The starting design was a small helical binder, modelled with its second and third helices lying across a YdhG-like domain-containing protein from Chloroflexota.

Target sequence: MNIDKFLENFSPKIQSLSNEVRRLILTTLPKAVEEIDISSNLIGYGITPGLKGTVFTLMPTKNHVTIGFYKGTELEDPHKLLTGTGKVHRHVKVKNIEQLSSFALINLVEEAVGAIKLRVECSMEK

Starting binder: MRLLESGRISEETLEEYLETREQYRRMLAAMRAHASEMSADKKEFLSDVFESGLVDVEREMEEEAQ

A model of the two together, with the target as the first chain:
């Protein structure tokens, strides 16, 4: 399965928005492991395969694309962009391309990458 | 329906909200149907994703009705 096949049944607006979200993710995590989970309607992005290494998710819907932050409950969020009610996951809804140029959003994405890299470095030192 | 009567959203926009809500409901139901095949961490993660998504879309529909 590739991302074009995953997106094919969404509107052109959502396909375009999803690809822009993907570009932002891959710009900040260029060596990301990209895993499509069709049954969950998600693409995972992480430093290793599987949930433990996951940093971001991309989830298209009919009217928006969600950027998910695995362990987002532990992430610094000074501009209060993260929403969600669970114990591990947080997210940002993206409804238009202009949101992806926001300094606050770009900084949040960079913080998430920084957080996972720091965790791995500490683990490797043990 | 109040959203249509307000003139602030189109029938197409309302349909998109309703379909998004249904998408989250279907994904949550499917996850729960297969929960015994998932690790506890995976189940917690997906529950957070889909339940949060439902809360968000319902809140936005309420906000658009104002």
């Amino acid at each position: 399965m590739n991302i074009d096949k995953f997106l094919e049944n969404f509107s052109p607006k959502i396909q375009s928005l999803s690809n822009e979200v993907r570009r932002l993710i891959l710009t900040t995590l260029p060596k990301a492991v990209e895993e499509i989970d069709i049954s969950s309607n998600l693409i995972g992005y992480g430093i290793t395969p599987g949930l433990k290494g996951t940093v971001f998710t991309l989830m298209p819907t009919k009217n928006h694309v969600t950027i998910g932050f695995y362990k987002g409950t532990e992430l610094e969020d000074p501009h209060k962009l993260l929403t969600g009610t669970g114990k591990v996951h947080r997210h940002v809804k993206v409804k238009n391309i202009e949101q992806l140029s926001s300094f606050a959003l770009i900084n949040l994405v960079e913080e998430a990458v920084g957080a996972i890299k720091l965790r791995v470095e500490c683990s490797m030192e043990k | 329906m109040r959203l249509l009567e307000s003139g602030r959203i189109s029938e197409e926009t309302l349909e998109e909200y309703l379909e998004t809500r249904e998408q989250y409901r279907r994904m949550l139901a499917a996850m729960r149907a297969h929960a015994s095949e998932m690790s506890a961490d995976k189940k917690e993660f997906l529950s957070d994703v889909f339940e949060s998504g439902l809360v968000d879309v319902e809140r936005e529909m309420e906000e658009e009705a104002q």

The binder's second helix ran along the target from Met59 to Lys62. Its third helix set Phe45 among the target's Leu42, Leu51, Thr57, Tyr70 and His89, with Val49 and Phe50 against the target's Met59. Further along, binder Asp48 hydrogen-bonded to the target backbone at residues 87 to 89, and binder Glu60 paired with the target's Lys93 and Lys95. Nothing was measured in the lab: the structures were computed, and each effect was called from the predicted interface. Each mutant was compared with the baseline, the best design up to that point.

In the model, F50L with E60I made the binder less sticky toward the target. Leucine only grazed the target's Met59 and lost Ser40, both of which the phenyl ring had covered, while isoleucine gave up the salt bridges to Lys93 and Lys95. Either loss could have been responsible.

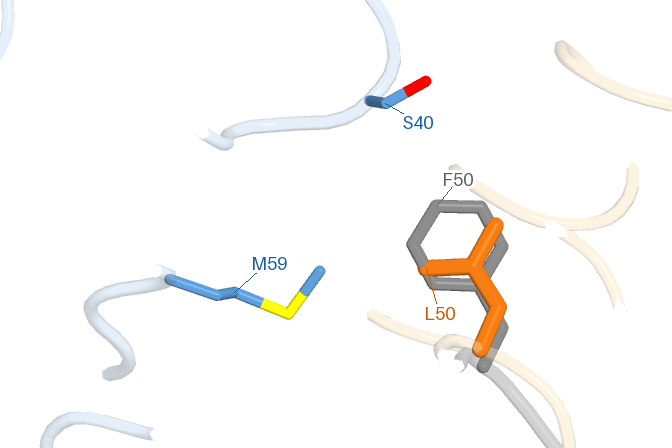
F50L near target Ser40 and Met59, with the old side chain gray, the new one orange and target residues blue. Throughout, dashed lines are the polar contacts of just the one model drawn; a bond that most other predictions lack is treated as absent in the text.

Predicted affinity for the K42F, V49A mutant went down. In the third helix, phenylalanine exchanged the lysine's salt bridge with target Asp37 for contact with Leu51. Alanine still touched the target's His89 but fell short of Met59.

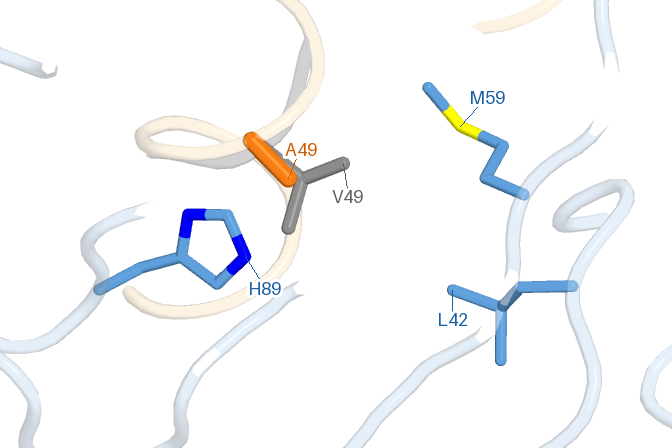
V49A with target Leu42, Met59 and His89.

As a result of F50Q and E60W, computed affinity decreased sharply. The binder could no longer be placed reliably, so there were no new contacts to read. Plausibly, a polar amide against the target's Met59 and an uncharged indole beside its lysines were too much together.

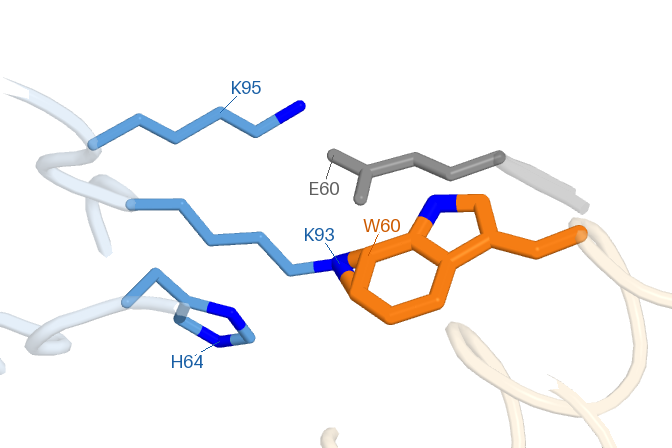
E60W with target His64, Lys93 and Lys95.

The predicted binding call for E60R was a loss. Where glutamate had paired with two target lysines, arginine brought a positive charge close to Lys93. A new hydrogen bond from binder Ser52 to the target's Gly86 backbone did not compensate. Since this change came alone, it argued directly for an acid here.

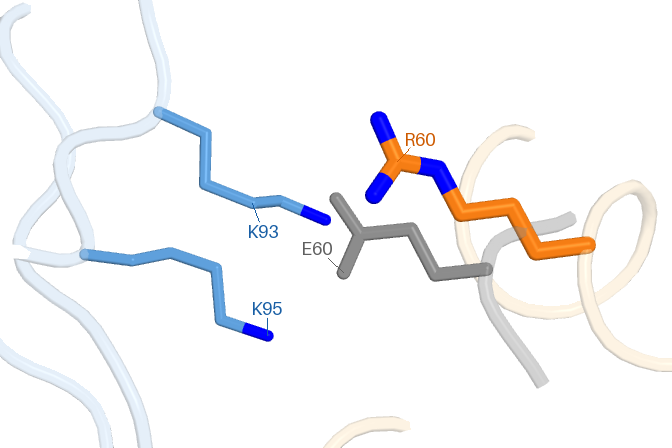
E60R with target Lys93 and Lys95.

The modelled effect of V49F with F50K on binding was a large reduction. No dependable pose emerged. Both original residues had rested on the target's Met59, and I suspect that extra bulk at one position and a charge at the other disrupted that packing.

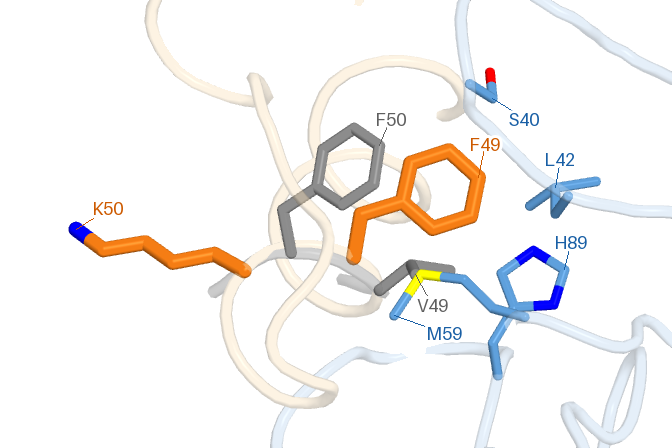
V49F and F50K with target Ser40, Leu42, Met59 and His89.

E19M was a probable wash in the prediction. The second-helix glutamate had formed a salt bridge with Lys62 in a target loop, whereas methionine found no lasting partner. That ion pair apparently contributed little, as is common for exposed ones.

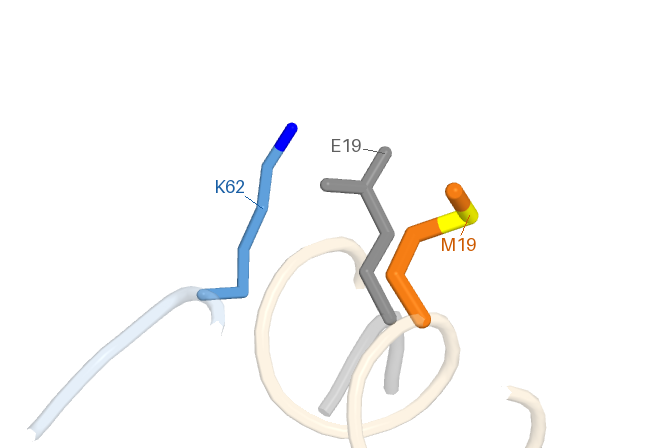
E19M with target Lys62.

D41P left the modelled binder no more or less sticky. Aspartate and proline alike merely brushed the target's Leu51. Proline often disrupts helices, but may have been tolerated because this position lies near the start of the third.

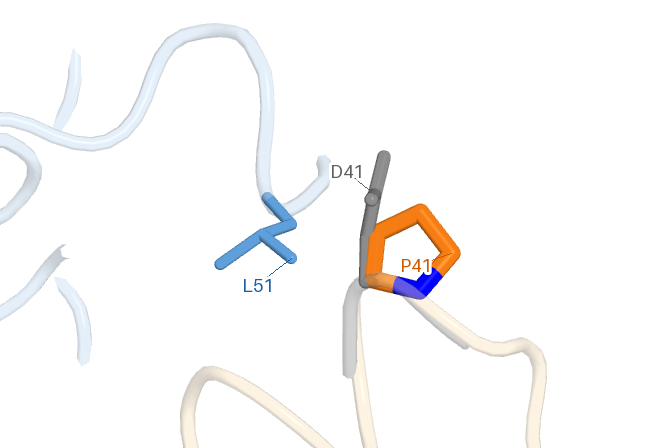
D41P with target Leu51.

Predicted affinity for the T20Q, F45I mutant fell. Isoleucine kept only Tyr70 from the target pocket that the ring had filled, although binder Lys42 now reached Leu51. Glutamine skimmed the target's Thr61, Asn63 and His64, where threonine had sat against Thr61. The underfilled pocket seemed the likelier cause, though the changes were not separated.

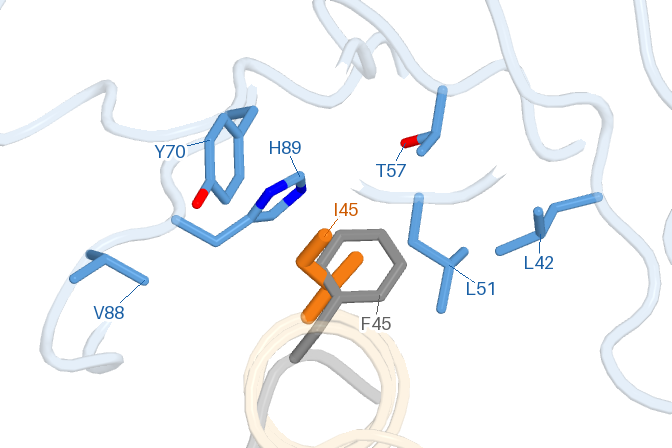
F45I with target Leu42, Leu51, Thr57, Tyr70, Val88 and His89.

With D56Y, computed affinity held. Tyrosine traded the aspartate's hydrogen bond to target His91 for contact with His64, Lys93 and Lys95, and binder Tyr17 met the target's Asn63. Meanwhile, binder Asp48 lost its bond to the Lys87 backbone and Glu60 its bridge to Lys93. Gains and losses seemed to cancel, and the starting design remained the baseline.

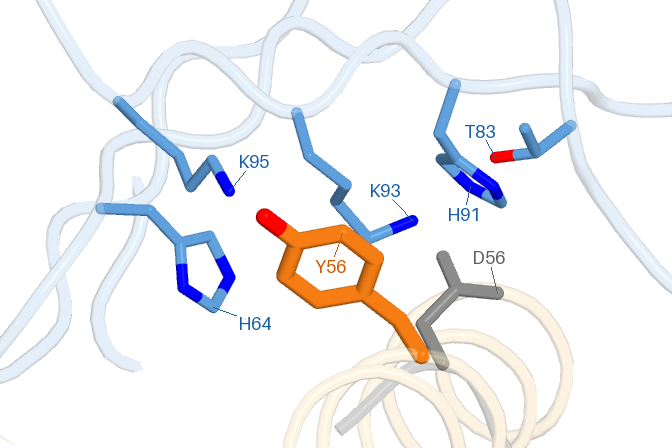
D56Y with target His64, Thr83, His91, Lys93 and Lys95.

The predicted call for T20V with H34R was a gain. Valine, shaped like threonine but nonpolar, kept the target's Thr61 and added Lys62. Further along the second helix, arginine reached target Ser39, where histidine had made no stable contact. Either could have helped, and both entered the baseline.

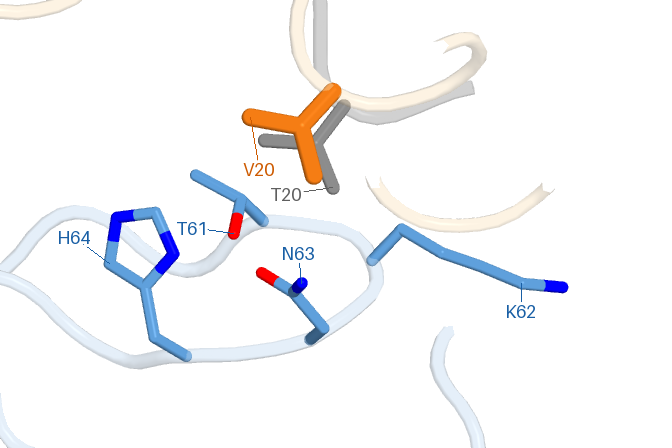
T20V with target Thr61, Lys62, Asn63 and His64.

Judged against that baseline, L46V reduced predicted binding. Leucine had only grazed the target's Ser40 and Leu42, and valine actually sat more closely against Ser40, though binder Glu16 lost touch with target Lys62. The local contacts did not explain the drop; valine's weaker preference for helices may have mattered.

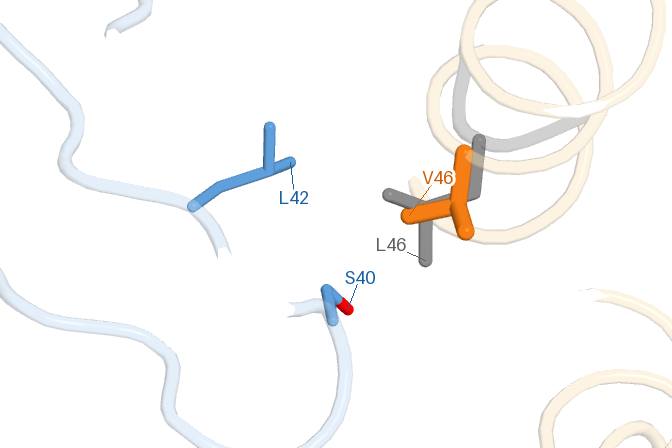
L46V with target Ser40 and Leu42.

D48E was a probable improvement in the model. Glutamate kept the hydrogen bonds to the backbone of target Lys87, Val88 and His89, and added packing against Lys87, although binder Ser52 lost its bonds to target Thr85. The extra methylene presumably let the carboxylate reach that loop more comfortably. This change was carried forward.

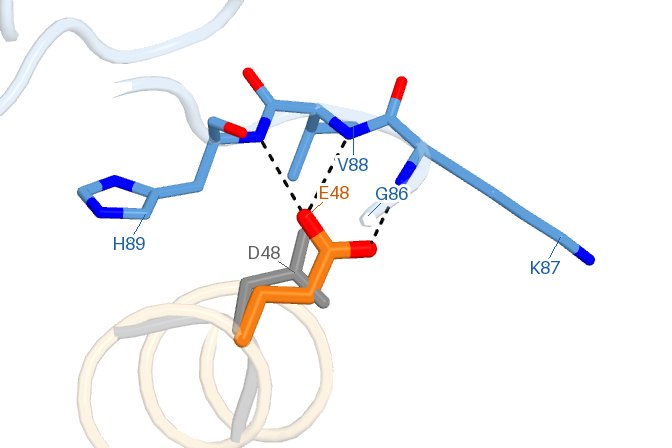
D48E with target Gly86, Lys87, Val88 and His89.

E44Y with L46M rendered the modelled binder less sticky. Tyrosine added the target's Lys87 to the glutamate's contact with Val88, and methionine settled against target Leu42, which leucine had only brushed. These added contacts gave no account of the decline.

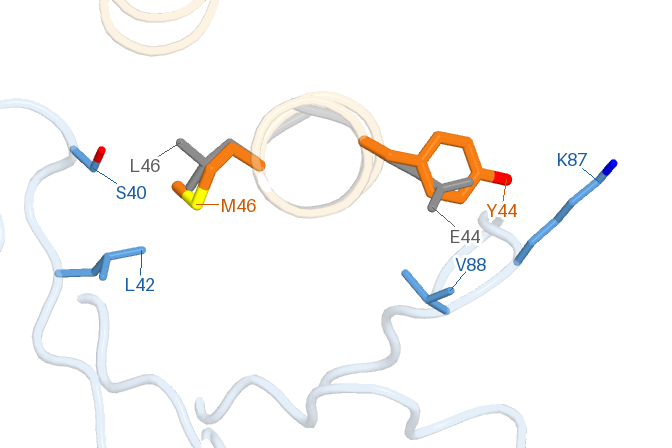
E44Y and L46M with target Ser40, Leu42, Lys87 and Val88.

Predicted affinity for the M27L, D56E mutant went up. Leucine, in the second helix, kept the target's Asn41 and swapped Met59 for Ser40. Glutamate retained the bond to target His91, added bonds to Thr83 and the Gly84 backbone, and formed a salt bridge with Lys93. That network was an appealing explanation, but neither change was tested alone. Both joined the baseline.

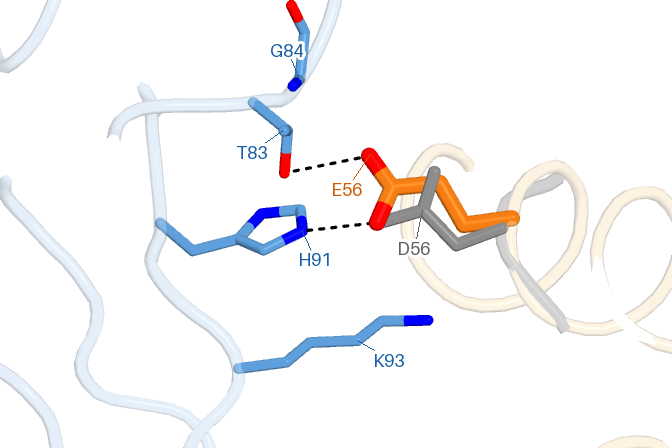
D56E with target Thr83, Gly84, His91 and Lys93.

After M1N and F50Y, computed affinity was about unchanged. The binder's first residue stayed clear of the target. Tyrosine preserved the ring's contacts with target Ser40 and Met59 and hydrogen-bonded to the Ser40 backbone. Elsewhere, binder Gln23 and Ser52 gained contacts while Glu44 lost one. Keeping an aromatic ring seemed sufficient, and the baseline stood.

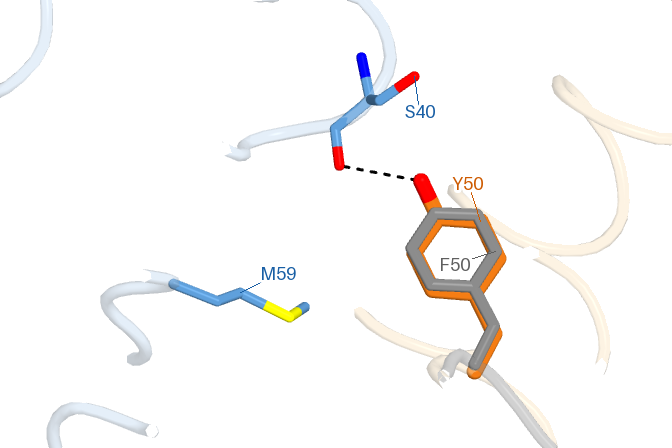
F50Y with target Ser40 and Met59.

The predicted call for K42E with F45L was a heavy loss. The model found no trustworthy placement. Both original residues had touched the target's Leu51; now the pocket had lost its ring, and an acid probably lay near target Asp37. Either could have done the damage.

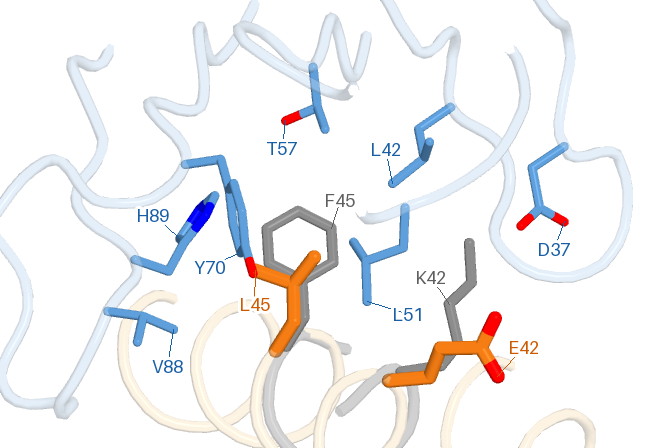
F45L and K42E with target Asp37, Leu42, Leu51, Thr57, Tyr70, Val88 and His89.

The modelled effect of V49I with E56M was a reduction in binding. Isoleucine contacted the target's Leu42 instead of His89. Methionine lay against target His64 and Lys93 but could not replace the glutamate's hydrogen bonds or salt bridge. Binder Glu60 also lost its pairing with Lys95, and Lys42 its contact with Leu51. The missing polar network may well have contributed.

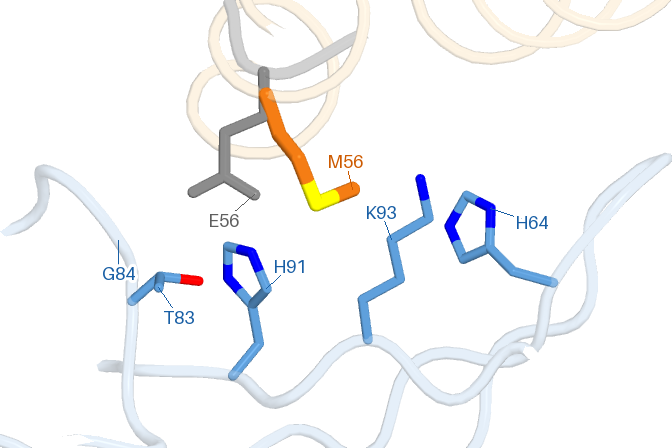
E56M with target Thr83, Gly84, His64, His91 and Lys93.

E19D with R34N was computed to be a probable wash. Aspartate still touched the target's Lys62 but without a salt bridge, and asparagine lost the arginine's contact with Ser39 and hydrogen bond to Ser40. This suggested that Arg34 was dispensable and that Val20 may have supplied the earlier gain. Neither change was kept.

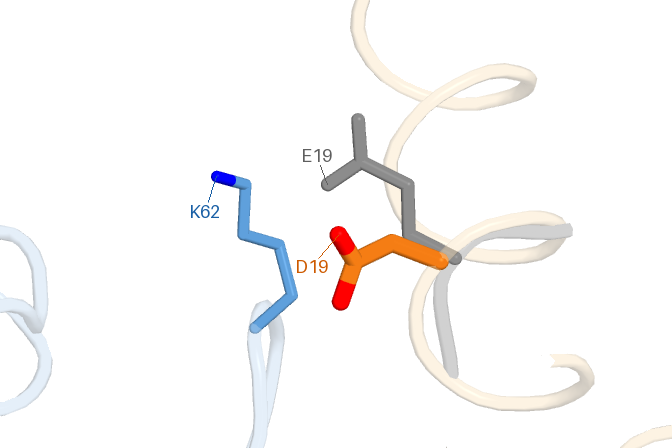
E19D with target Lys62.

The best design therefore carried T20V, M27L, H34R, D48E and D56E. It had a confidently modelled interface and was predicted to bind far better than the starting design.

Final binder: MRLLESGRISEETLEEYLEVREQYRRLLAAMRARASEMSADKKEFLSEVFESGLVEVEREMEEEAQ

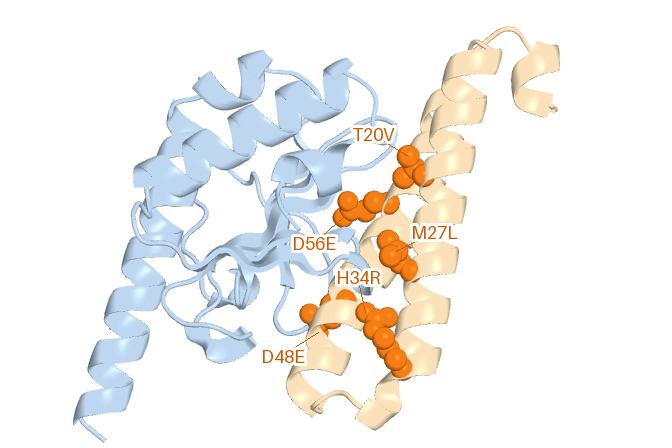
The final complex, with the target pale blue, the binder pale orange and the side chains that differ from the start as orange spheres.

For this target, the predictions favored a hydrophobic centre on the binder's third helix: Phe45 in the pocket formed by the target's Leu51, Thr57, Tyr70 and His89, Val49 beside His89, and phenylalanine or tyrosine at 50 over Ser40 and Met59. Around it they favored glutamates, at 48 for the target's 87 to 89 backbone, at 56 for Thr83, His91 and Lys93, and at 60 for Lys93 and Lys95. On the second helix, nonpolar Val20 and Leu27 suited the target's Thr61 and Asn41 regions, while binder positions 19 and 34 looked permissive.

The predictions disfavored a positive charge at binder position 60 and valine in place of Leu46. They also went against removing the rings at 45 or 50, resizing Val49 and replacing Lys42, although those changes were only ever seen in pairs.